# A nanobody against a Puccinia ACB domain

The nanobody studied here covers a largely helical surface of an ACB domain-containing protein from Puccinia, where aromatic and aliphatic side chains lie among glutamines and lysines.

Target sequence: MSGIDKKFEKATEIVKTLPSDGEDKPSQDEQLEFYALFKQATVGDVNSARPGMMDFTGKYKWDAWEKKKGMASEEAKTKYVQLLKTKLEKSSDQEQAKKLLEQLESA

Starting nanobody sequence: EVQLVESGGGLVQPGGSLTLSCAASGSISDAYAVAWYRQAPGKKRELVADIRGDGKTDYMDSVKGRFTISRDNAKNSVYLQMNSLRAEDTAVYYCAALRIRRPRGFYAHWGQGTLVTVSS

In silico complex, binder last:
């Protein structure tokens, strides 16, 4: 497993623990970006037809993923890790953020 | 939870105008996107227009230049201004809201619909 693979794996674990309310909760744009980078990193380019009208939520997921088309897996992993770092650096709980950043960087 | 109620539908002549309203019981400002869909008799439901939380809009090709989606967060509502109406615009119009929330992911909420009939 490469260095970025280990960091990406750790980043995905940390993202699952982020707050679900309050000022530190990921914004809807951030959550969609995490989703899209995760799909690009683990699956590659979007490989399904754009969802039709019966899948309203799927439309926005597909559109976000499609914007990553052509991005290499390692680049997507790097951007995922960087998005998390940026989020943690802006956290209102700087002690927790420092702990999580150390976990991420030591992976 | 968000509940959505559409209003403003009715009978209108070709070339006429209508404004549809979608009123939310919860905060509409929490929605990532709000959309208008329509379903004509015998046809599948289709996306008409949407507006994102940042104000960006998108429209199906056949309504561009005739329909305008807008939102008023203070009134907790989204509107569809429909101008230059055609018989082909006859449909039940539905409002839908998308919320993205952790850990539950992506939620769509749908209204019951409001009928628009465009007829001479």
């Amino acid at each position: 497993m490469s260095g970025i693979d280990k960091k990406f794996e750790k980043a995905t674990e940390i993202v699952k623990t982020l707050p679900s309310d309050g000022e530190d909760k990921p914004s809807q744009d951030e959550q969609l970006e995490f989703y899209a980078l995760f799909k690009q990193a683990t699956v590659g380019d979007v490989n399904s037809a754009r969802p039709g009208m019966m899948d309203f939520t799927g439309k926005y997921k597909w559109d976000a993923w499609e914007k990553k088309k052509g991005m290499a897996s390692e680049e997507a992993k790097t951007k995922y890790v960087q998005l998390l770092k940026t989020k943690l650096e802006k956290s209102s709980d700087q002690e927790q953020a420092k702990k999580l950043l150390e976990q991420l960087e030591s992976a | 939870e968000v509940q959505l109620v559409e209003s403003g539908g009715g009978l209108v002549q070709p070339g006429g105008s209508l404004t549809l309203s979608c009123a939310a019981s919860g905060s509409i400002s929490d929605a990532y996107a709000v959309a208008w869909y329509r379903q004509a008799p015998g046809k599948k439901r289709e996306l008409v227009a949407d507006i994102r939380g940042d104000g960006k809009t998108d429209y199906m090709d056949s309504v561009k230049g005739r329909f305008t989606i807008s939102r008023d967060n203070a009134k907790n509502s989204v509107y569809l201004q429909m101008n230059s109406l055609r018989a082909e615009d006859t449909a039940v119009y539905y409002c839908a809201a998308l919320r993205i929330r952790r850990p539950r992911g992506f939620y769509a909420h749908w209204g019951q619909g409001t009928l628009v009939t465009v007829s001479s």

Residues are numbered sequentially along each chain, not by an antibody scheme. Initially, the binder's CDR1 and CDR3 meet target Q28, L32, F56 and Y60, while D50 in its CDR2 pairs with target K59.

All structures and outcomes here are computed, and none has been confirmed by experiment. Each trial is compared with the parent sequence, the best design up to that point.

## 1. Y32F

In CDR1, Y32 rests against target Q28, L32 and Y60, and its backbone hydrogen-bonds to Q28. What does removing its hydroxyl do?

Prediction: The variant ranks lower and cannot be placed reliably on the target. The hydroxyl appears to matter, although the modelled contacts do not show why.

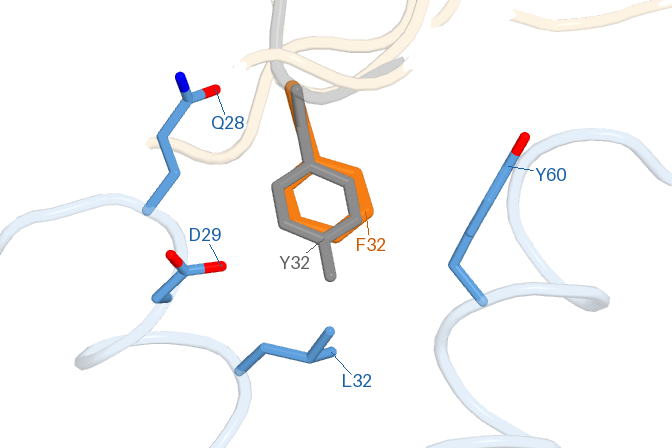
Y32F beside target Q28, D29, L32 and Y60, with the old side chain gray, the new one orange and target residues blue. Each close-up shows one of several predicted models, with close polar atoms joined by dashes; the text follows the consensus of the predictions, so the two can differ.

## 2. F106E

F106 in CDR3 lies against target L32, T57 and K61. How does glutamate fare here?

Prediction: F106E is predicted to weaken binding, and the binder's placement becomes uncertain. Any attraction to K61 probably fails to repay the lost aromatic packing.

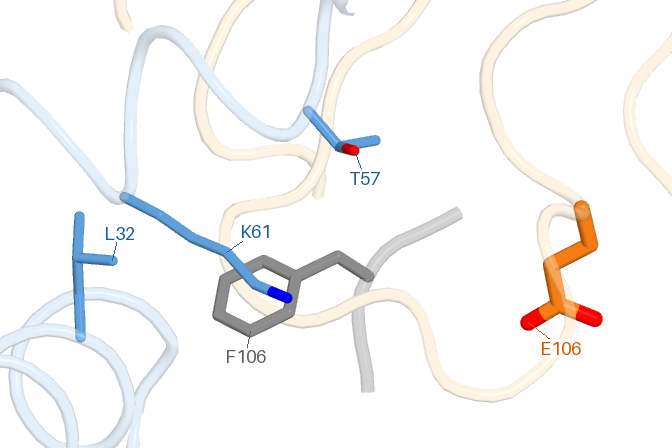
F106E, overlaid on the parent's pose, with target L32, T57 and K61.

## 3. A35M

The methyl group of CDR1 residue A35 touches target F56. What follows from lengthening it to methionine?

Prediction: The calculation disfavors A35M and yields no dependable complex. Space beside F56 may be too tight for a long side chain.

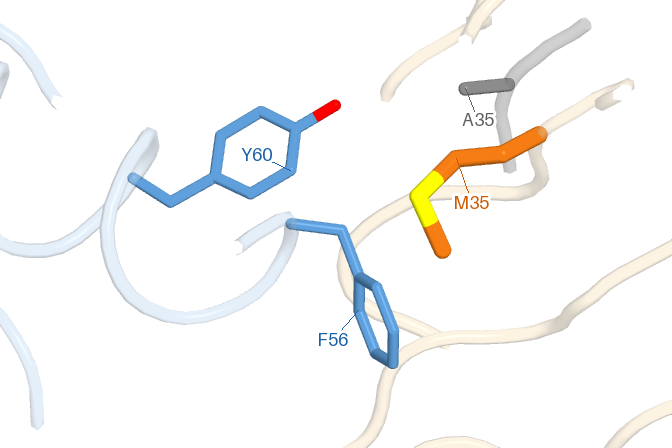
A35M with target F56 and Y60.

## 4. A108H

A108 in CDR3 only grazes target F56 and T57. What is the effect of histidine?

Prediction: The predicted effect is negative, with no clear binding arrangement. A rigid imidazole ring may fit this spot poorly.

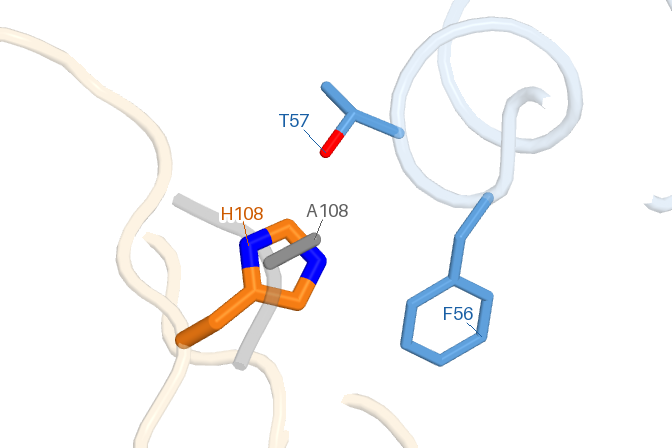
A108H near target F56 and T57.

## 5. F106L

Leucine is hydrophobic but not aromatic. How does it compare with CDR3's F106 against target L32, T57 and K61?

Prediction: F106L is predicted to impair binding and leaves the interface undefined. Together with F106E, this suggests that the patch needs a broad ring as well as hydrophobicity.

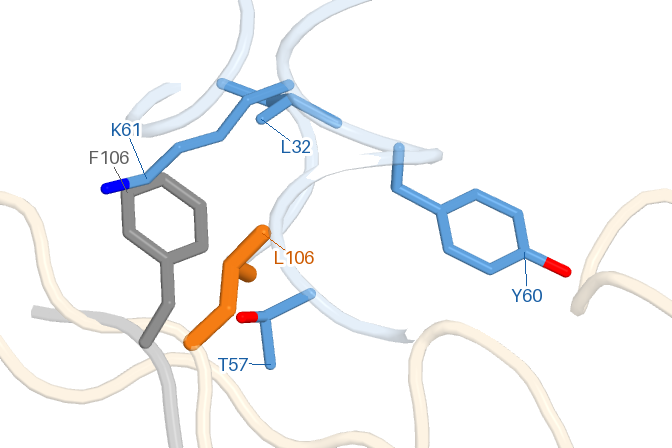
F106L among target L32, T57, Y60 and K61.

## 6. I100H

I100 in CDR3 contacts target Q28, Q31 and L32, hydrogen-bonding to Q28 through its backbone. What happens with histidine?

Prediction: I100H ranks lower, without a trustworthy pose. A polar ring is probably a poorer partner for L32 than a branched hydrocarbon.

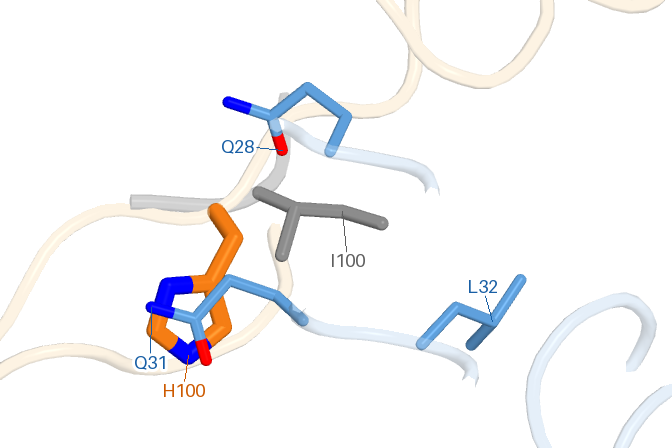
I100H beside target Q28, Q31 and L32.

## 7. A33L

CDR1 residue A33 sits against target Y60. What does leucine's extra bulk do?

Prediction: Binding is predicted to weaken, and no reliable orientation emerges. Alanine may allow a close approach to Y60 that leucine obstructs.

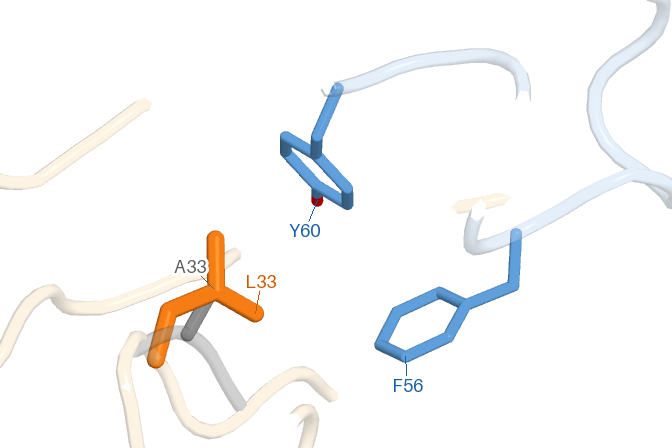
A33L with target F56 and Y60.

## 8. D50L/I100L/F106D

D50 in CDR2 forms a salt bridge with target K59 and a hydrogen bond to Y60. In CDR3, I100 meets target Q28, Q31 and L32, while F106 covers L32, T57 and K61. How does replacing all three rank?

Prediction: The combination is disfavored by the calculation, and its geometry is uncertain. Losing the salt bridge or the ring could be responsible, but the effects cannot be separated.

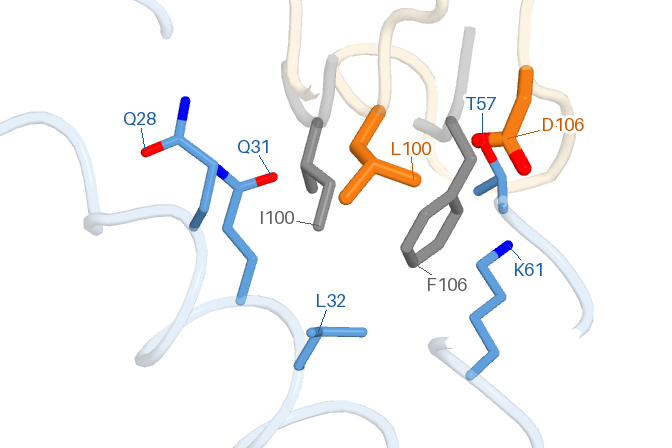
I100L and F106D with target Q28, Q31, L32, T57 and K61.

## 9. A108E

The parent sequence is still the starting one, with CDR3's A108 lightly brushing target F56 and T57. What does glutamate do there?

Prediction: A108E is predicted to strengthen binding greatly and is carried forward. E108 packs against F56 and T57 and hydrogen-bonds to both the side chain and backbone of T57. These target residues begin a helix, where free backbone NH groups typically suit a carboxylate better than a histidine. That fit apparently outweighs repulsion from nearby target D55.

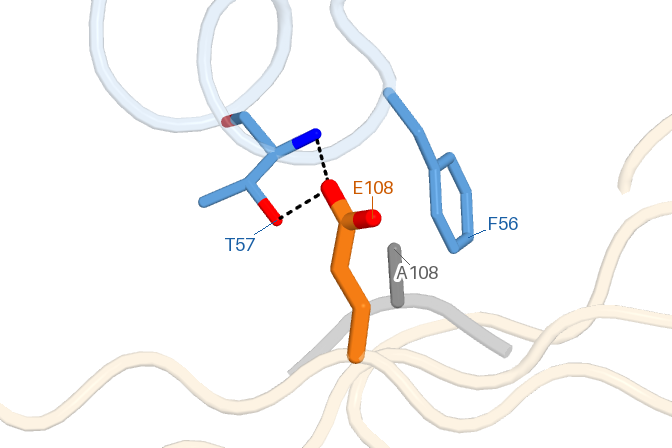
A108E beside target F56 and T57.

## 10. Y32H/L98N/F106Y

CDR1's Y32 touches target Q28, L32 and Y60. In CDR3, L98 contacts target F56, T57 and Y60, and F106 now reaches target Y35 as well as L32, T57 and K61. What comes of making all three more polar?

Prediction: The variant ranks far lower and has no credible placement. Weakened hydrophobic packing is a plausible cause, though no single mutation can be blamed.

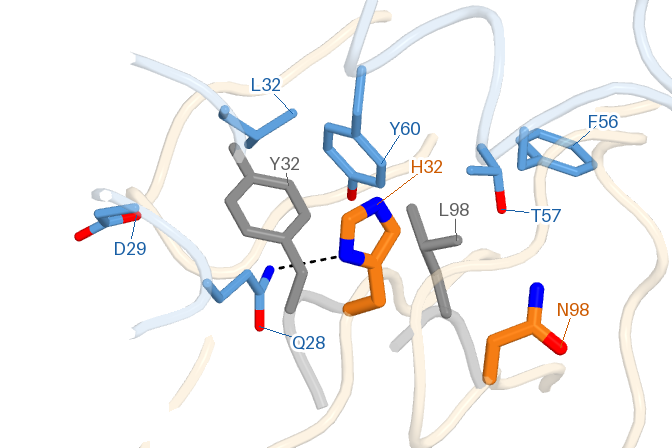
Y32H and L98N with target Q28, L32, F56, T57 and Y60.

## 11. A96M

A96, at the base of CDR3, touches target F56. How does methionine compare?

Prediction: The predicted effect is strongly negative. M96 still meets F56, and binder L47 joins it, but binder Y37 loses that contact and E108 loses its bond to the target T57 backbone. The added bulk seems to disturb its neighbors.

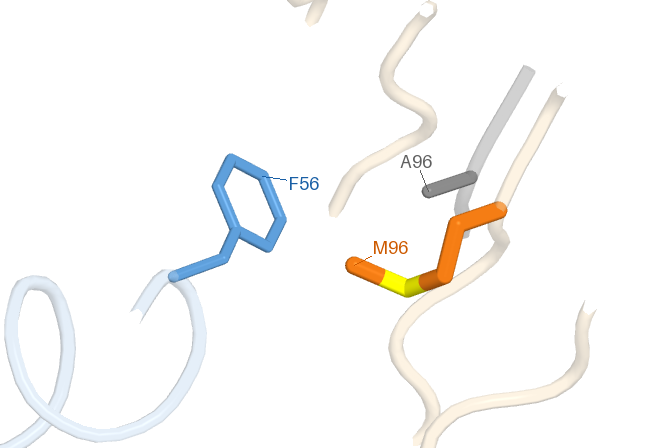
A96M next to target F56.

## 12. L98F

L98 in CDR3 nestles among target F56, T57 and Y60. What happens when it becomes aromatic?

Prediction: L98F is predicted to impair binding severely, leaving the complex poorly defined. Phenylalanine may be too large or too flat for this space.

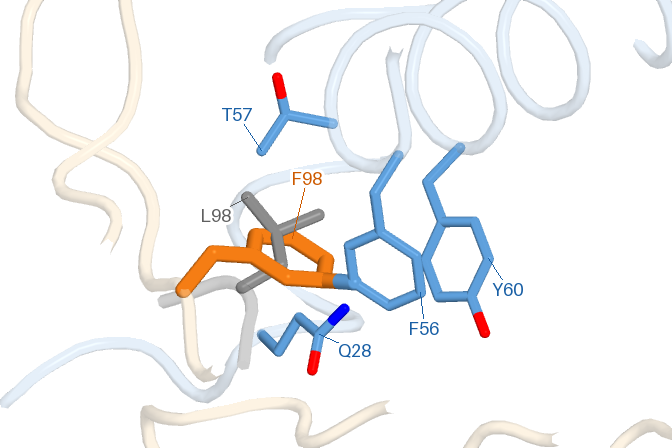
L98F among target Q28, F56, T57 and Y60.

## 13. R101G

CDR3 residue R101 hydrogen-bonds to target S20. What does removing its side chain do?

Prediction: The calculation strongly disfavors R101G. Glycine only skims target Q31, and binder P103 loses contact with target V15. Arginine probably helps hold this stretch of loop in place.

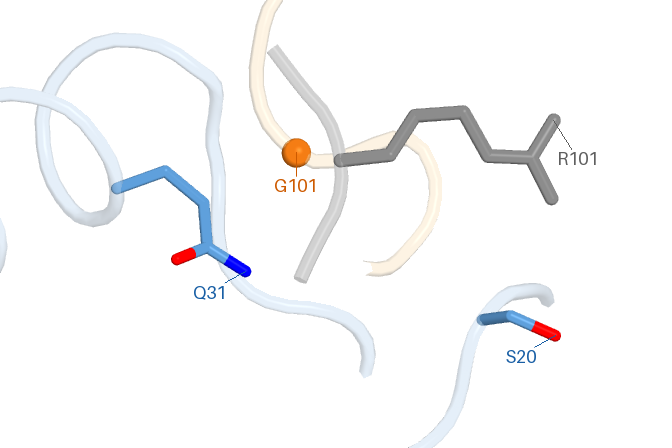
R101G with target S20 and Q31.

## 14. P103G

P103 in CDR3 leans on target V15. What is the effect of exchanging rigid proline for flexible glycine?

Prediction: P103G is predicted to improve binding and joins the parent sequence. The G103 backbone hydrogen-bonds to target Q31 and to the backbone of target Y35. Binder R102 gains packing against target K16 and bonds to Q31 through its own backbone.

Glycine supplies the NH and freedom that proline lacks, which likely outweighs losses elsewhere, including binder L98's contact with target Y60 and E108's bond to the target T57 backbone.

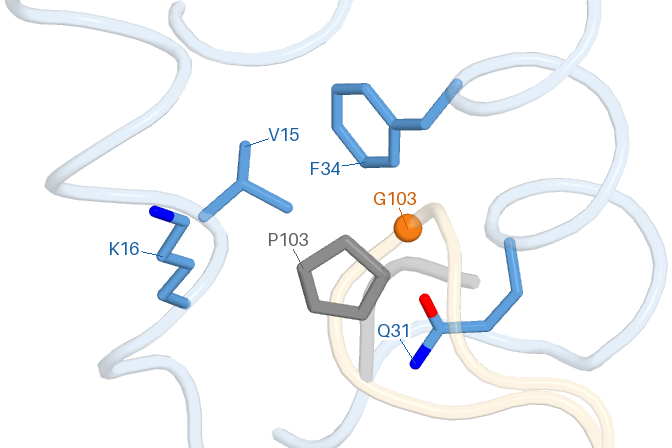
P103G near target V15, K16, Q31 and F34.

## 15. Y107V

Y107 in CDR3 makes no lasting contact with the target. Does changing it to valine matter?

Prediction: Y107V ranks lower. The binder shifts, with V107 just brushing target F56. Binder R52 gains a salt bridge to target D63 but nears the like-charged target R50, while binder D30 and A35 lose target K25 and F56, respectively. Tyrosine may support the interface indirectly by shaping CDR3.

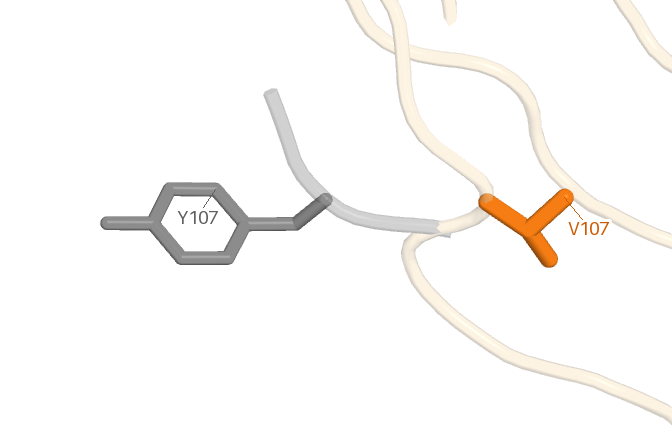
Y107V, with the parent binder overlaid on the new pose and no target residue close enough to draw.

## 16. L98V

CDR3's L98 now contacts target F56 and T57. How does the shorter valine fare?

Prediction: Binding is predicted to weaken sharply, and the pose becomes unreliable. Since phenylalanine also ranks far lower, this position seems to require leucine's particular reach and shape.

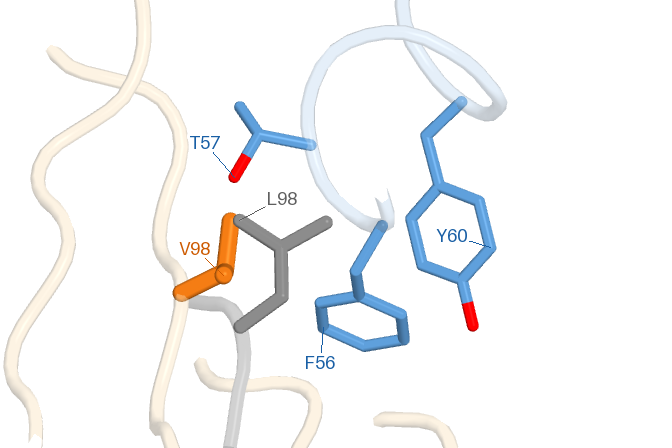
L98V with target F56, T57 and Y60.

## 17. A31F/G53N/G105D

A31 in CDR1 grazes target Q28, while G53 in CDR2 and G105 in CDR3 have no consistent target partner. What do these peripheral mutations do together?

Prediction: The set is favored by the calculation and is carried forward. F31 only brushes target Q28, N53 skims target Q28 and D29, and D105 makes no steady contact.

Elsewhere, binder Y37 hydrogen-bonds to the target M53 backbone, and binder K44 and A96 gain contacts with target M54 and F56, respectively, although binder D58 loses a salt bridge to target K59. The benefit may be indirect and cannot be assigned to one mutation.

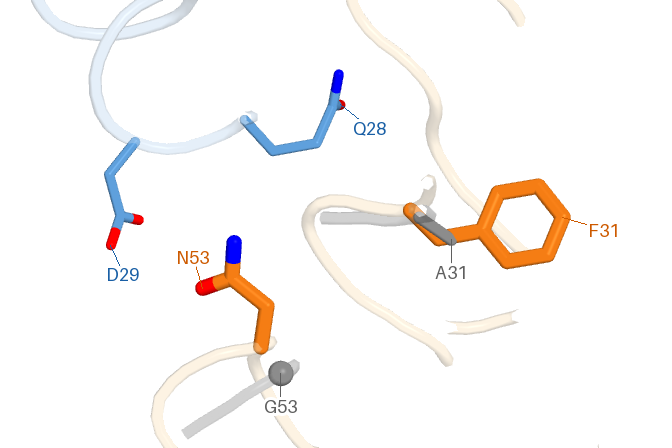
G53N and A31F near target Q28 and D29.

## 18. G103I

Through its backbone, G103 in CDR3 bonds to target Q31 and Y35. What does isoleucine do here?

Prediction: G103I ranks far lower. I103 packs against target V15, Q31 and F34 and keeps the Q31 bond, but the Y35 bond disappears and binder R102 leaves target K16. Like proline, isoleucine probably restricts a backbone that fits best as glycine.

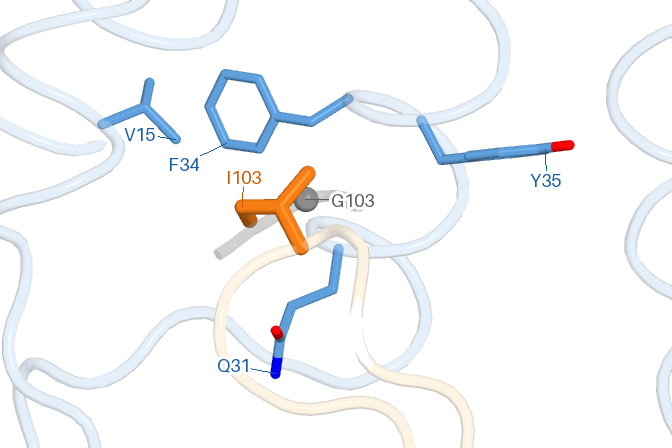
G103I among target V15, Q31, F34 and Y35.

## What this target wants from a binder

The best design, from trial 17, carries A31F/G53N/P103G/G105D/A108E. It ranks far higher than the start, and its interface is confidently predicted.

Final sequence: EVQLVESGGGLVQPGGSLTLSCAASGSISDFYAVAWYRQAPGKKRELVADIRNDGKTDYMDSVKGRFTISRDNAKNSVYLQMNSLRAEDTAVYYCAALRIRRGRDFYEHWGQGTLVTVSS

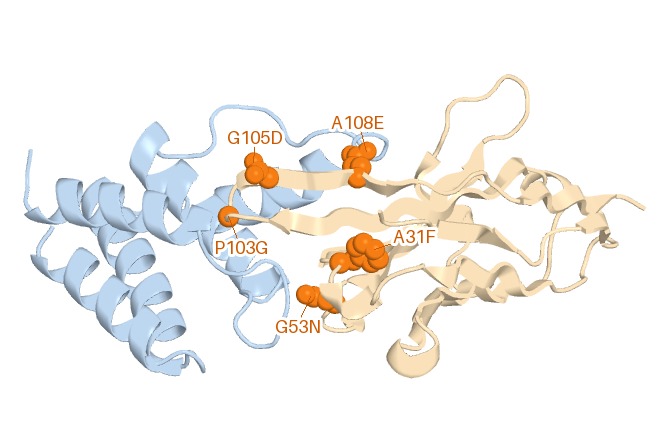
The final complex, with the target pale blue, the binder pale orange and side chains that differ from the start as orange spheres.

The predictions favor closely fitted packing around target F56 and Y60, with alanines at binder positions 33, 35 and 96 and leucine at 98. Around target L32, they favor binder Y32, an aliphatic I100 and an aromatic F106.

Among polar contacts, they favor glutamate at binder position 108 for target T57, arginine at 101 near target S20, and glycine at 103 for backbone bonding to target Q31 and Y35. Binder D50 retains its bonds to target K59 and Y60, though it is never tested alone.

The calculations argue against enlarging the packed alanines, resizing binder L98, putting polar residues in the hydrophobic contacts, or assuming that a residue with no steady target contact, such as binder Y107, is free to change.